The target is a DJ-1/PfpI domain-containing protein from Desulfobacterales, possibly a single domain of it.

Target sequence: MTINTGIFIYNEVEVLDFAGPFEVFTTASRVKSRQTKNTQPFFNVFTIGEKKEVIRARGGLSIIPEYGVNGHPAIDLLIIPGGVVTAAGISAGIDMSLYLVSRLADSKLALDTARQMEYNWKQNP

Starting minibinder sequence: MKKRYLFLTADNVKNPDKGFVVEATLEEAIKLALKSGAIVALVIDDKKFEVESVEEVDGIKVYKVKEVK

Backbone model:
Amino acid sequence: MTINTGIFIYNEVEVLDFAGPFEVFTTASRVKSRQTKNTQPFFNVFTIGEKKEVIRARGGLSIIPEYGVNGHPAIDLLIIPGGVVTAAGISAGIDMSLYLVSRLADSKLALDTARQMEYNWKQNP
Amino acid sequence: MKKRYLFLTADNVKNPDKGFVVEATLEEAIKLALKSGAIVALVIDDKKFEVESVEEVDGIKVYKVKEVK
């Protein structure tokens, strides 16, 4: 089973708001593949922009989305960074992504992913 | 082209009963998520939910749901 995971990126998106989830889901897939000896990634992760054109993340980082809204693979999970200027802070994207790993796979994979990332996961944010 | 997305914010990602379902194209789902502050949209076409209420926002159906255990 593969979960197609689209991460929407746009001009002035915070770098860690999209890169955090990207790292979590790609790391979880690598850890899962190693544990199950299954070469099919559990999370198939890709970036989506309004168009397949370069965007400038906050701070000036240039990123080319892999797809536009009209040419992407099927999506099972969509991440929309940038709604998080709240008390949860910018690391909430990583914590939230690890929670989603636990929900969509299992808690052990989420913990192993956090360990692989050397990330102190706040399971009760 | 339209799918059912369960929208969650950072505040309710652990409480899917506080989320809402949007039946939309991808482009519509993105626009509505940005307006509502949702940061996650799960496609749930094959999952069971009880519909508690339905409303329409900008021509898009929005369902308040409860996950069936």
């Amino acid at each position: 089973m593969t979960i197609n995971t689209g991460i929407f990126i746009y001009n002035e998106v915070e770098v860690l708001d999209f890169a955090g989830p990207f790292e979590v889901f790609t790391t979880a897939s690598r850890v899962k593949s190693r544990q199950t000896k299954n070469t099919q990634p559990f999370f198939n992760v890709f970036t989506i922009g309004e168009k397949k054109e370069v965007i400038r993340a906050r701070g000036g980082l240039s990123i080319i989305p892999e797809y536009g809204v009209n040419g992407h693979p099927a999506i099972d999970l969509l991440i929309i960074p940038g709604g998080v200027v709240t008390a949860a802070g910018i690391s909430a994207g990583i914590d939230m992504s690890l929670y989603l790993v636990s929900r969509l796979a299992d808690s052990k994979l989420a913990l192993d992913t956090a360990r692989q990332m050397e990330y102190n996961w706040k399971q009760n944010p | 082209m339209k799918k059912r997305y369960l929208f969650l914010t950072a505040d309710n990602v652990k409480n899917p009963d506080k989320g809402f379902v949007v039946e939309a194209t991808l482009e519509e789902a993105i626009k509505l998520a940005l307006k509502s502050g949702a940061i996650v949209a799960l496609v749930i076409d094959d999952k069971k939910f009880e519909v508690e209420s339905v409303e329409e926002v900008d021509g898009i159906k929005v369902y308040k749901v409860k996950e069936v255990k």

All structures and binding effects described here are computed predictions, not measurements.

The starting design serves as the template, and the first mutant combines p.Glu27Leu and p.Ala41Val. Glu27, in the binder's first helix, touches target Val69, while Ala41, in its third strand, lies against target Leu78 and shares a backbone hydrogen bond with it. The pair is predicted to be tolerated, with no clear gain, so the template stays. Leu27 meets target Glu50 instead. Val41 keeps both interactions, plausibly because valine suits a strand.

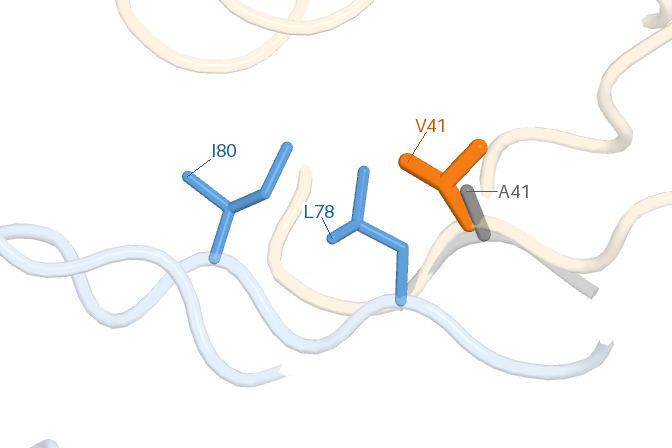
Binder edit p.Ala41Val beside target Leu78 and Ile80, with the old side chain gray, the new one orange and target residues blue. Each close-up shows one of several predicted models, with close polar atoms joined by dashes; only those that persist from model to model count as bonds in the text.

The next mutant alters the helix with p.Leu26Met and p.Leu34Ala. Leu26 rests against target His72, Ile75 and Leu78, and Leu34 against target Ile80. These edits are predicted to be tolerated and are not kept. Met26 trades target Leu78 for Val69, while Ala34 makes no lasting contact. One flexible hydrophobic residue seems able to replace another at 26.

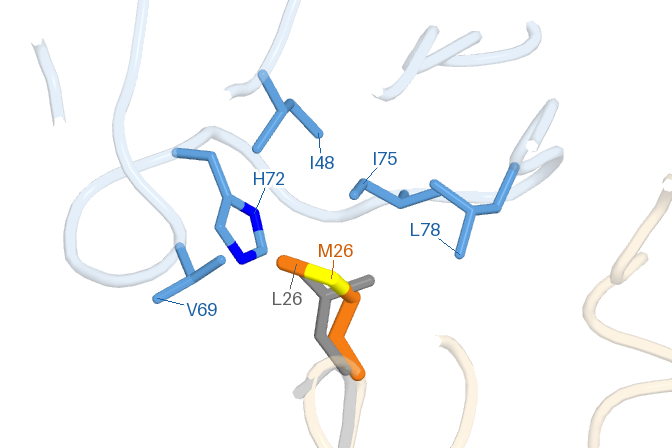
Binder edit p.Leu26Met among target Ile48, Val69, His72, Ile75 and Leu78.

In p.Ala33Ser, a helix residue touching target Ile80 acquires a hydroxyl. This is predicted to be tolerated, leaving the template unchanged. Serine keeps the contact, probably because it is nearly as small as alanine.

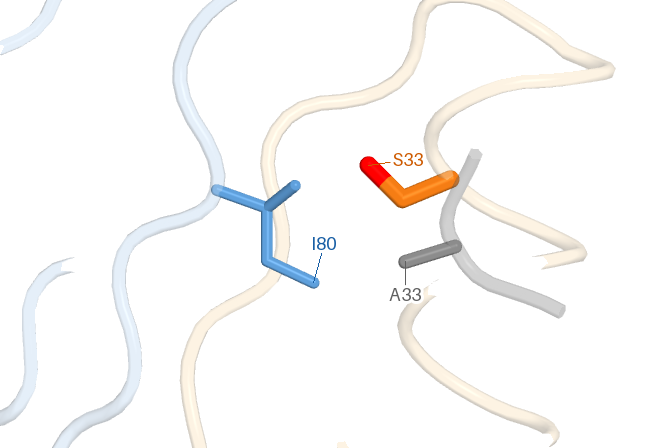
Binder edit p.Ala33Ser next to target Ile80.

Now p.Ala41Val comes alone, enlarging the strand residue that faces target Leu78. It is predicted to be tolerated, without displacing the template. Val41 retains the backbone bond and side-chain contact, but binder Leu26 loses touch with Leu78. The two binder residues may compete for the same surface.

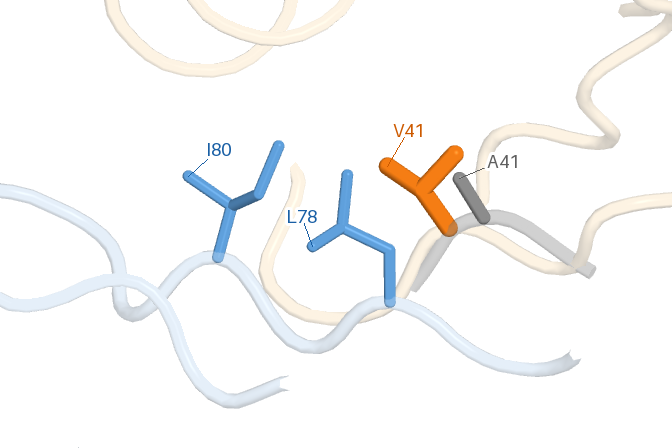
Binder edit p.Ala41Val with target Leu78 and Ile80.

The same alanine, paired with target Leu78, is replaced in p.Ala41Lys. This edit is predicted to be damaging and is dropped. No reliable binding arrangement emerges, so new contacts cannot be read. A long, charged side chain is presumably hard to bury against leucine.

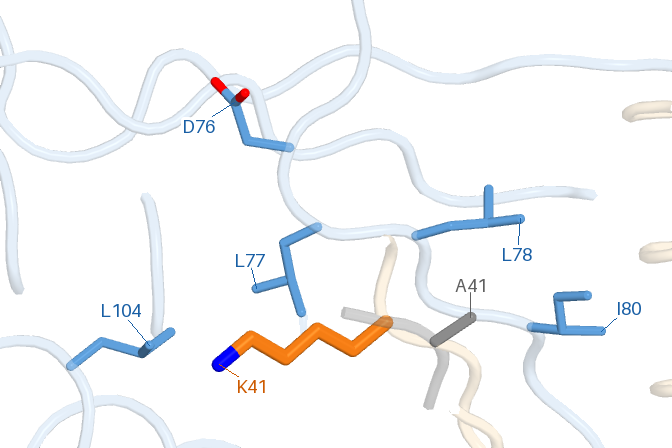
Binder edit p.Ala41Lys with target Asp76, Leu77, Leu78, Ile80 and Leu104.

Leu6, in the binder's first strand, has no consistent target partner before p.Leu6Trp. The mutant is predicted to be tolerated and is set aside. The large ring reaches target Arg103, while binder Val40 loses target Met96, so gain and loss may cancel.

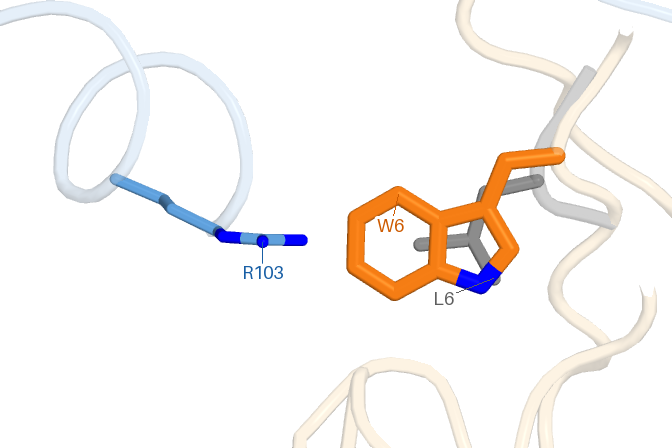
Binder edit p.Leu6Trp near target Arg103.

Next come p.Val13Glu and p.Ile30Ala. The loop residue Val13 touches target Met96 and Tyr99, and the helix residue Ile30 touches target Phe8. Together the edits are predicted to be tolerated, and the template stands. Ala30 still reaches Phe8, while Glu13 exchanges its nonpolar contacts for a hydrogen bond from its backbone to Tyr99. Binder Pro16 and Asp17 gain polar links to target Arg103, but binder Lys14 loses its hydrogen bond to target Gln123. The loop apparently has alternative ways to settle.

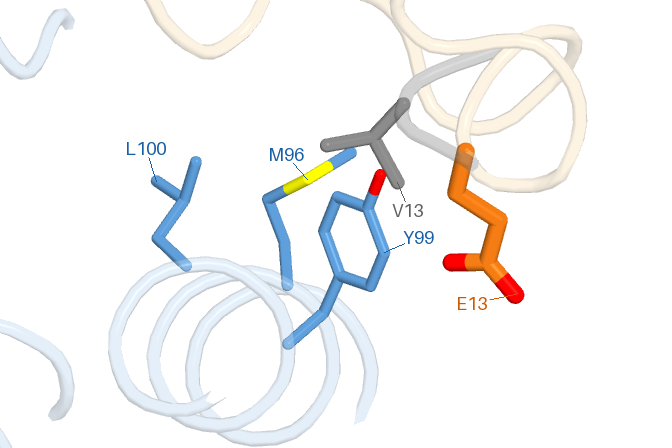
Binder edit p.Val13Glu beside target Met96, Tyr99 and Leu100.

Another mutant joins p.Gly37Ala to p.Ile39Thr. Gly37, in a loop, grazes target Gly83. Ile39, in the third strand, bonds to the backbone of target Ile80 and touches target Gly83, Val84 and Met96. The combination is predicted to be tolerated and is not adopted. Ala37 brushes target Val84, and Thr39 makes only faint contacts, without the backbone bond. The contacts do not explain why this costs so little.

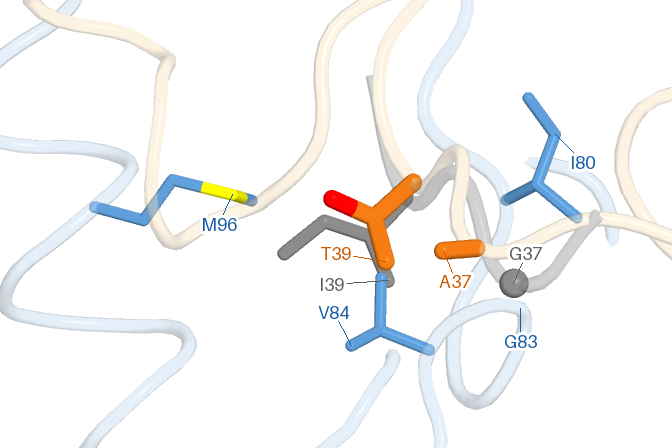
Binder edits p.Ile39Thr and p.Gly37Ala near target Ile80, Gly83, Val84 and Met96.

The following mutant pairs p.Leu26Met with p.Ile39Asn, replacing the leucine at target His72, Ile75 and Leu78 and the isoleucine alongside target Ile80. It is predicted to be advantageous and becomes the template. Asn39 keeps the strand pairing and the contact with target Met96, and its amide hydrogen-bonds to the backbone of target Ile80 and Gly82. Met26 gives up Leu78 but adds target Ile48 and Val69, and binder Ala10 now touches Met96. Satisfying backbone polar groups is an attractive explanation, although neither edit is tested alone.

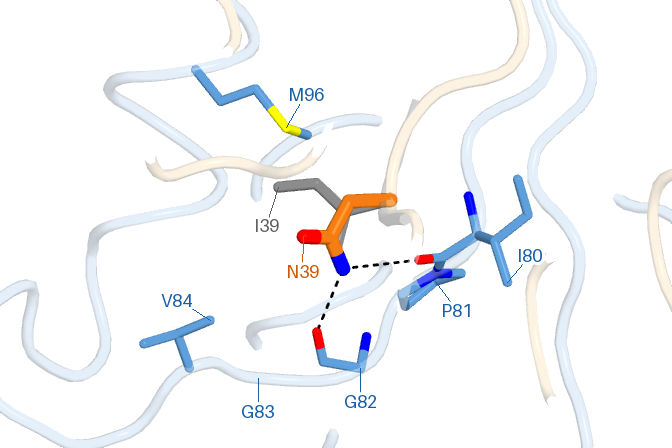
Binder edit p.Ile39Asn with target Ile80, Pro81, Gly82, Gly83, Val84 and Met96.

On this template, p.Met26Leu accompanies p.Ala41Gly. Met26 touches target Ile48, Val69, His72 and Ile75, and Ala41 still faces target Leu78. The predicted effect is advantageous, and both edits carry forward. Leu26 holds all of methionine's partners and adds Leu78, which binder Tyr5 also reaches. Gly41 keeps only its backbone bond. Removing the methyl group may let neighbors close around Leu78, though the credit cannot be divided. The gain comes despite binder Glu27 approaching the similarly charged target Glu50.

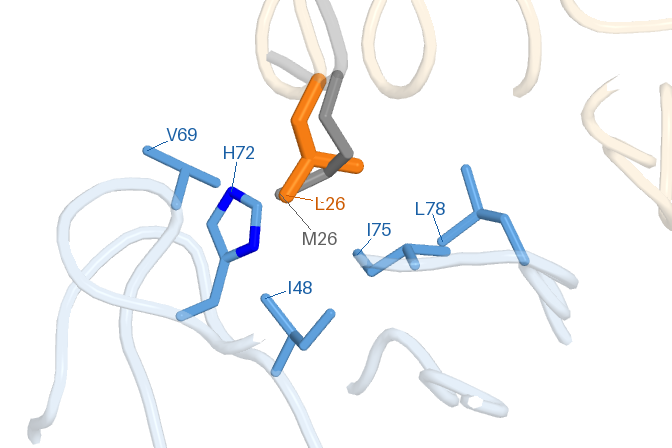
Binder edit p.Met26Leu among target Ile48, Val69, His72, Ile75 and Leu78.

Two histidines arrive with p.Lys14His and p.Leu26His. The loop residue Lys14 touches target Tyr99 and hydrogen-bonds to the backbone of target Gln123, while Leu26 fills the patch running from target Ile48 to Leu78. This mutant is predicted to be damaging and is discarded. His14 preserves lysine's interactions and adds target Pro125, whereas His26 retains only target His72 and Ile75. A polar ring in a largely hydrophobic patch is the likelier cause.

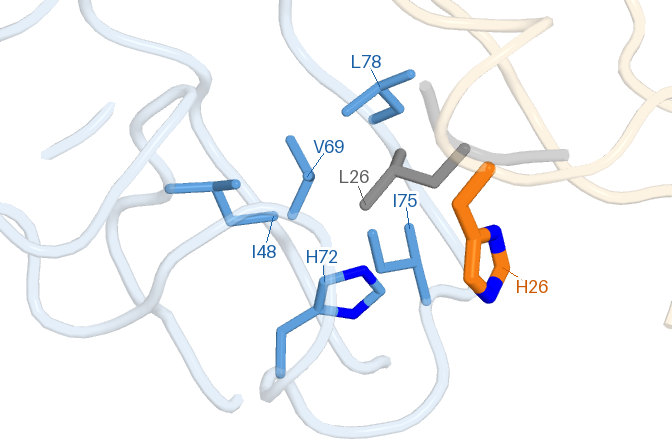
Binder edit p.Leu26His among target Ile48, Val69, His72, Ile75 and Leu78.

With p.Leu26Met and p.Ile30Phe, that leucine changes together with its helix neighbor, which touches target Phe8. The prediction is that the pair is damaging, so the template remains. Phe30 still meets Phe8, but target Leu78 loses contact with both binder residue 26 and Tyr5. Since methionine is acceptable in earlier mutants, the ring may crowd the site, or leucine may matter more once Gly41 is present.

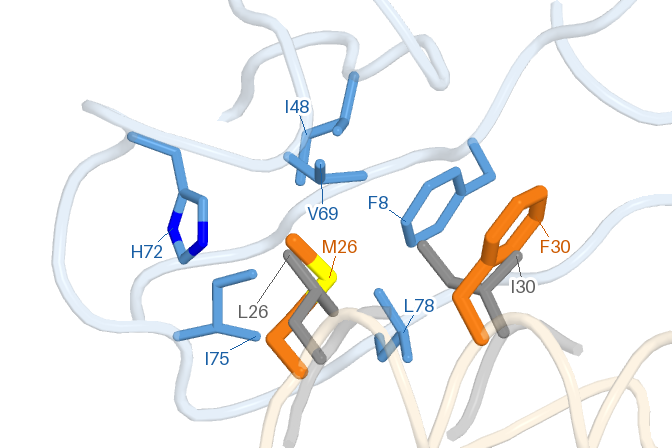
Binder edits p.Leu26Met and p.Ile30Phe with target Phe8, Ile48, Val69, His72, Ile75 and Leu78.

Consider next p.Glu27Lys with p.Gly41Ser. Glu27 touches target Val69 and sits near target Glu50, while Gly41 bonds to the backbone of target Leu78. The mutant is predicted to be strongly damaging, and neither edit is kept. Lys27 only skims Glu50, forming no salt bridge. Ser41 touches Leu78, and binder Tyr5 loses that contact. An unsatisfied hydroxyl in nonpolar surroundings could be costly, but the charge reversal may also contribute.

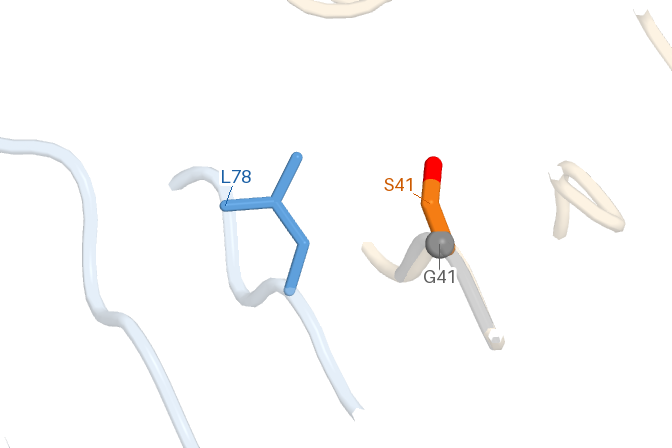
Binder edit p.Gly41Ser beside target Leu78.

The single edit p.Leu42Glu changes a third-strand residue that only lightly touches target Asp76, Leu77, Arg103 and Leu104. It is predicted to be advantageous, giving a new template. Glu42 forms a salt bridge with Arg103. The likely benefit is that an underused hydrophobic side chain gives way to a charge with a complementary partner.

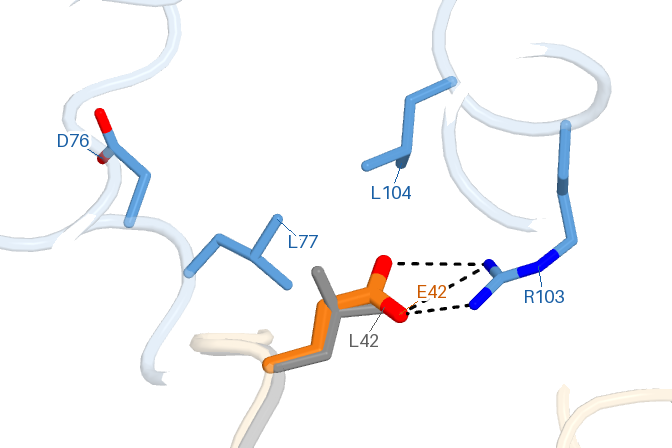
Binder edit p.Leu42Glu with target Asp76, Leu77, Arg103 and Leu104.

A further mutant carries p.Ala10Leu and p.Leu26Ser. Ala10, in a loop, touches target Met96, and Leu26 covers the hydrophobic patch around target Ile75. The edits are predicted to be severely damaging and are dropped. The binder cannot be placed with confidence. Serine may leave the patch uncovered, leucine may crowd Met96, or both.

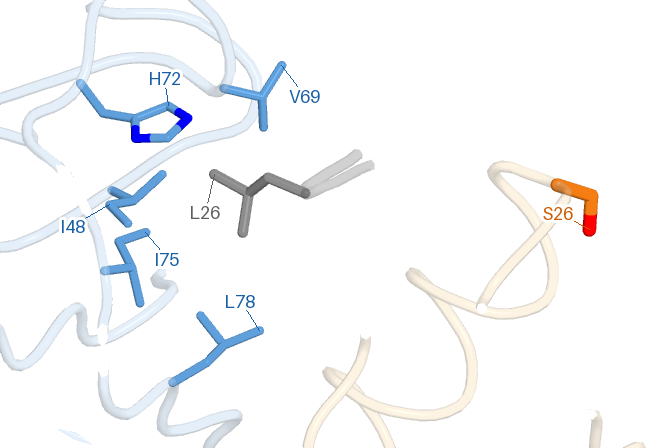
Binder edit p.Leu26Ser, overlaid on the template's pose, with target Ile48, Val69, His72, Ile75 and Leu78.

In p.Glu42Ala, the edited residue is the salt-bridge partner of target Arg103. On its own, this is predicted to be strongly damaging, and the template keeps glutamate. Ala42 merely brushes target Asp76 and Leu77. Alanine has neither the reach nor the charge to engage Arg103, which supports the salt bridge as the source of the earlier gain.

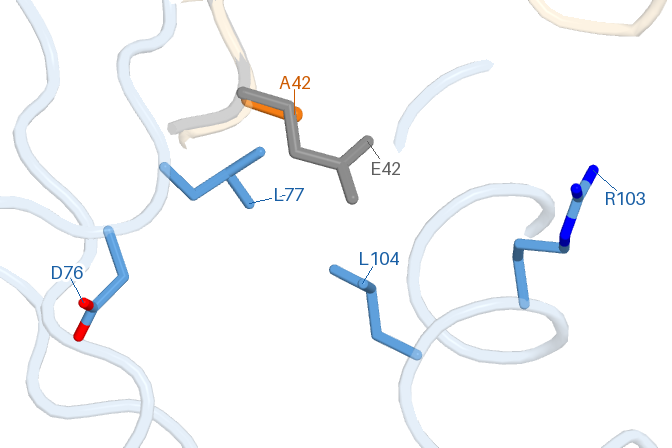
Binder edit p.Glu42Ala with target Asp76, Leu77, Arg103 and Leu104.

The pair p.Gly41Ile and p.Glu42Ala alters both the residue bonded to target Leu78 and the one paired with target Arg103. It is predicted to be strongly damaging and is not retained. Ile41 contacts target Leu78 and Ile80, but binder Leu26 loses target Ile48 and Leu78. Binder Glu67 bridges to Arg103 without rescuing the design. Because p.Glu42Ala is so costly alone, isoleucine's own effect remains uncertain.

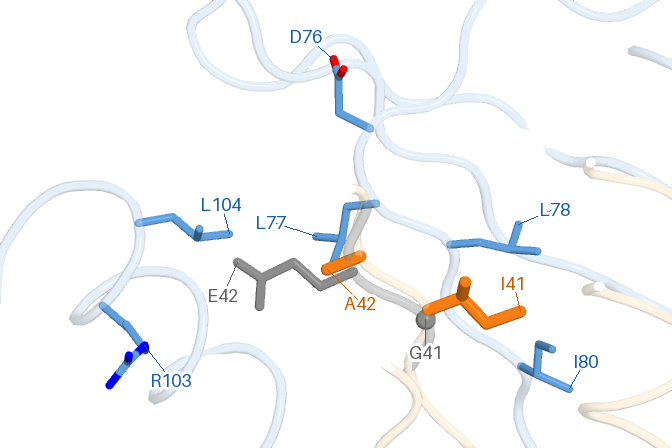
Binder edits p.Gly41Ile and p.Glu42Ala with target Asp76, Leu77, Leu78, Ile80, Arg103 and Leu104.

The best design overall carries p.Ile39Asn, p.Ala41Gly and p.Leu42Glu, with leucine restored at 26. It is predicted to be far better than the start, and its interface is modelled with confidence.

Final sequence: MKKRYLFLTADNVKNPDKGFVVEATLEEAIKLALKSGANVGEVIDDKKFEVESVEEVDGIKVYKVKEVK

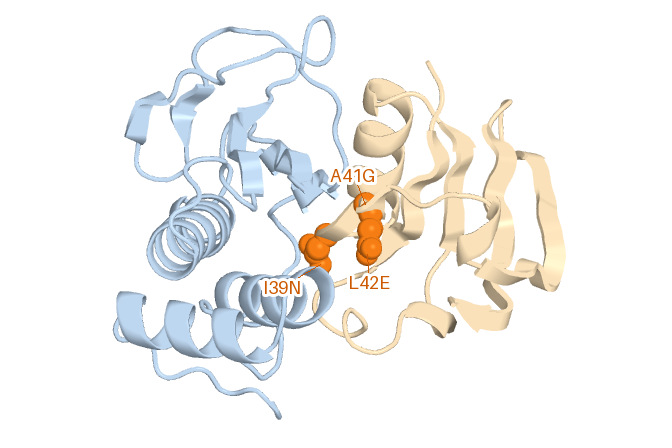
The whole final complex, with the target pale blue, the binder pale orange and side chains that differ from the start as orange spheres.

For this target, the predictions favor a binder strand whose residues 39, 41 and 43 pair with the backbone of target Ile80, Leu78 and Asp76. Along it, they favor an amide at 39 to bond with the target backbone, a hydrophobic Val40 against target Met96 and Leu100, glycine at 41, and an acidic residue at 42 that reaches target Arg103. In the binder's helix, they favor leucine at 26 over target Ile48, Val69, His72, Ile75 and Leu78, supported by Ile30 at target Phe8. Binder positions 6, 13, 33 and 34 appear more forgiving.

The clearest things to avoid are lysine at binder position 41 and alanine at 42. Polar residues at 26, phenylalanine at 30, leucine at 10, lysine at 27 and serine at 41 also look unfavorable, though that evidence comes only from paired edits.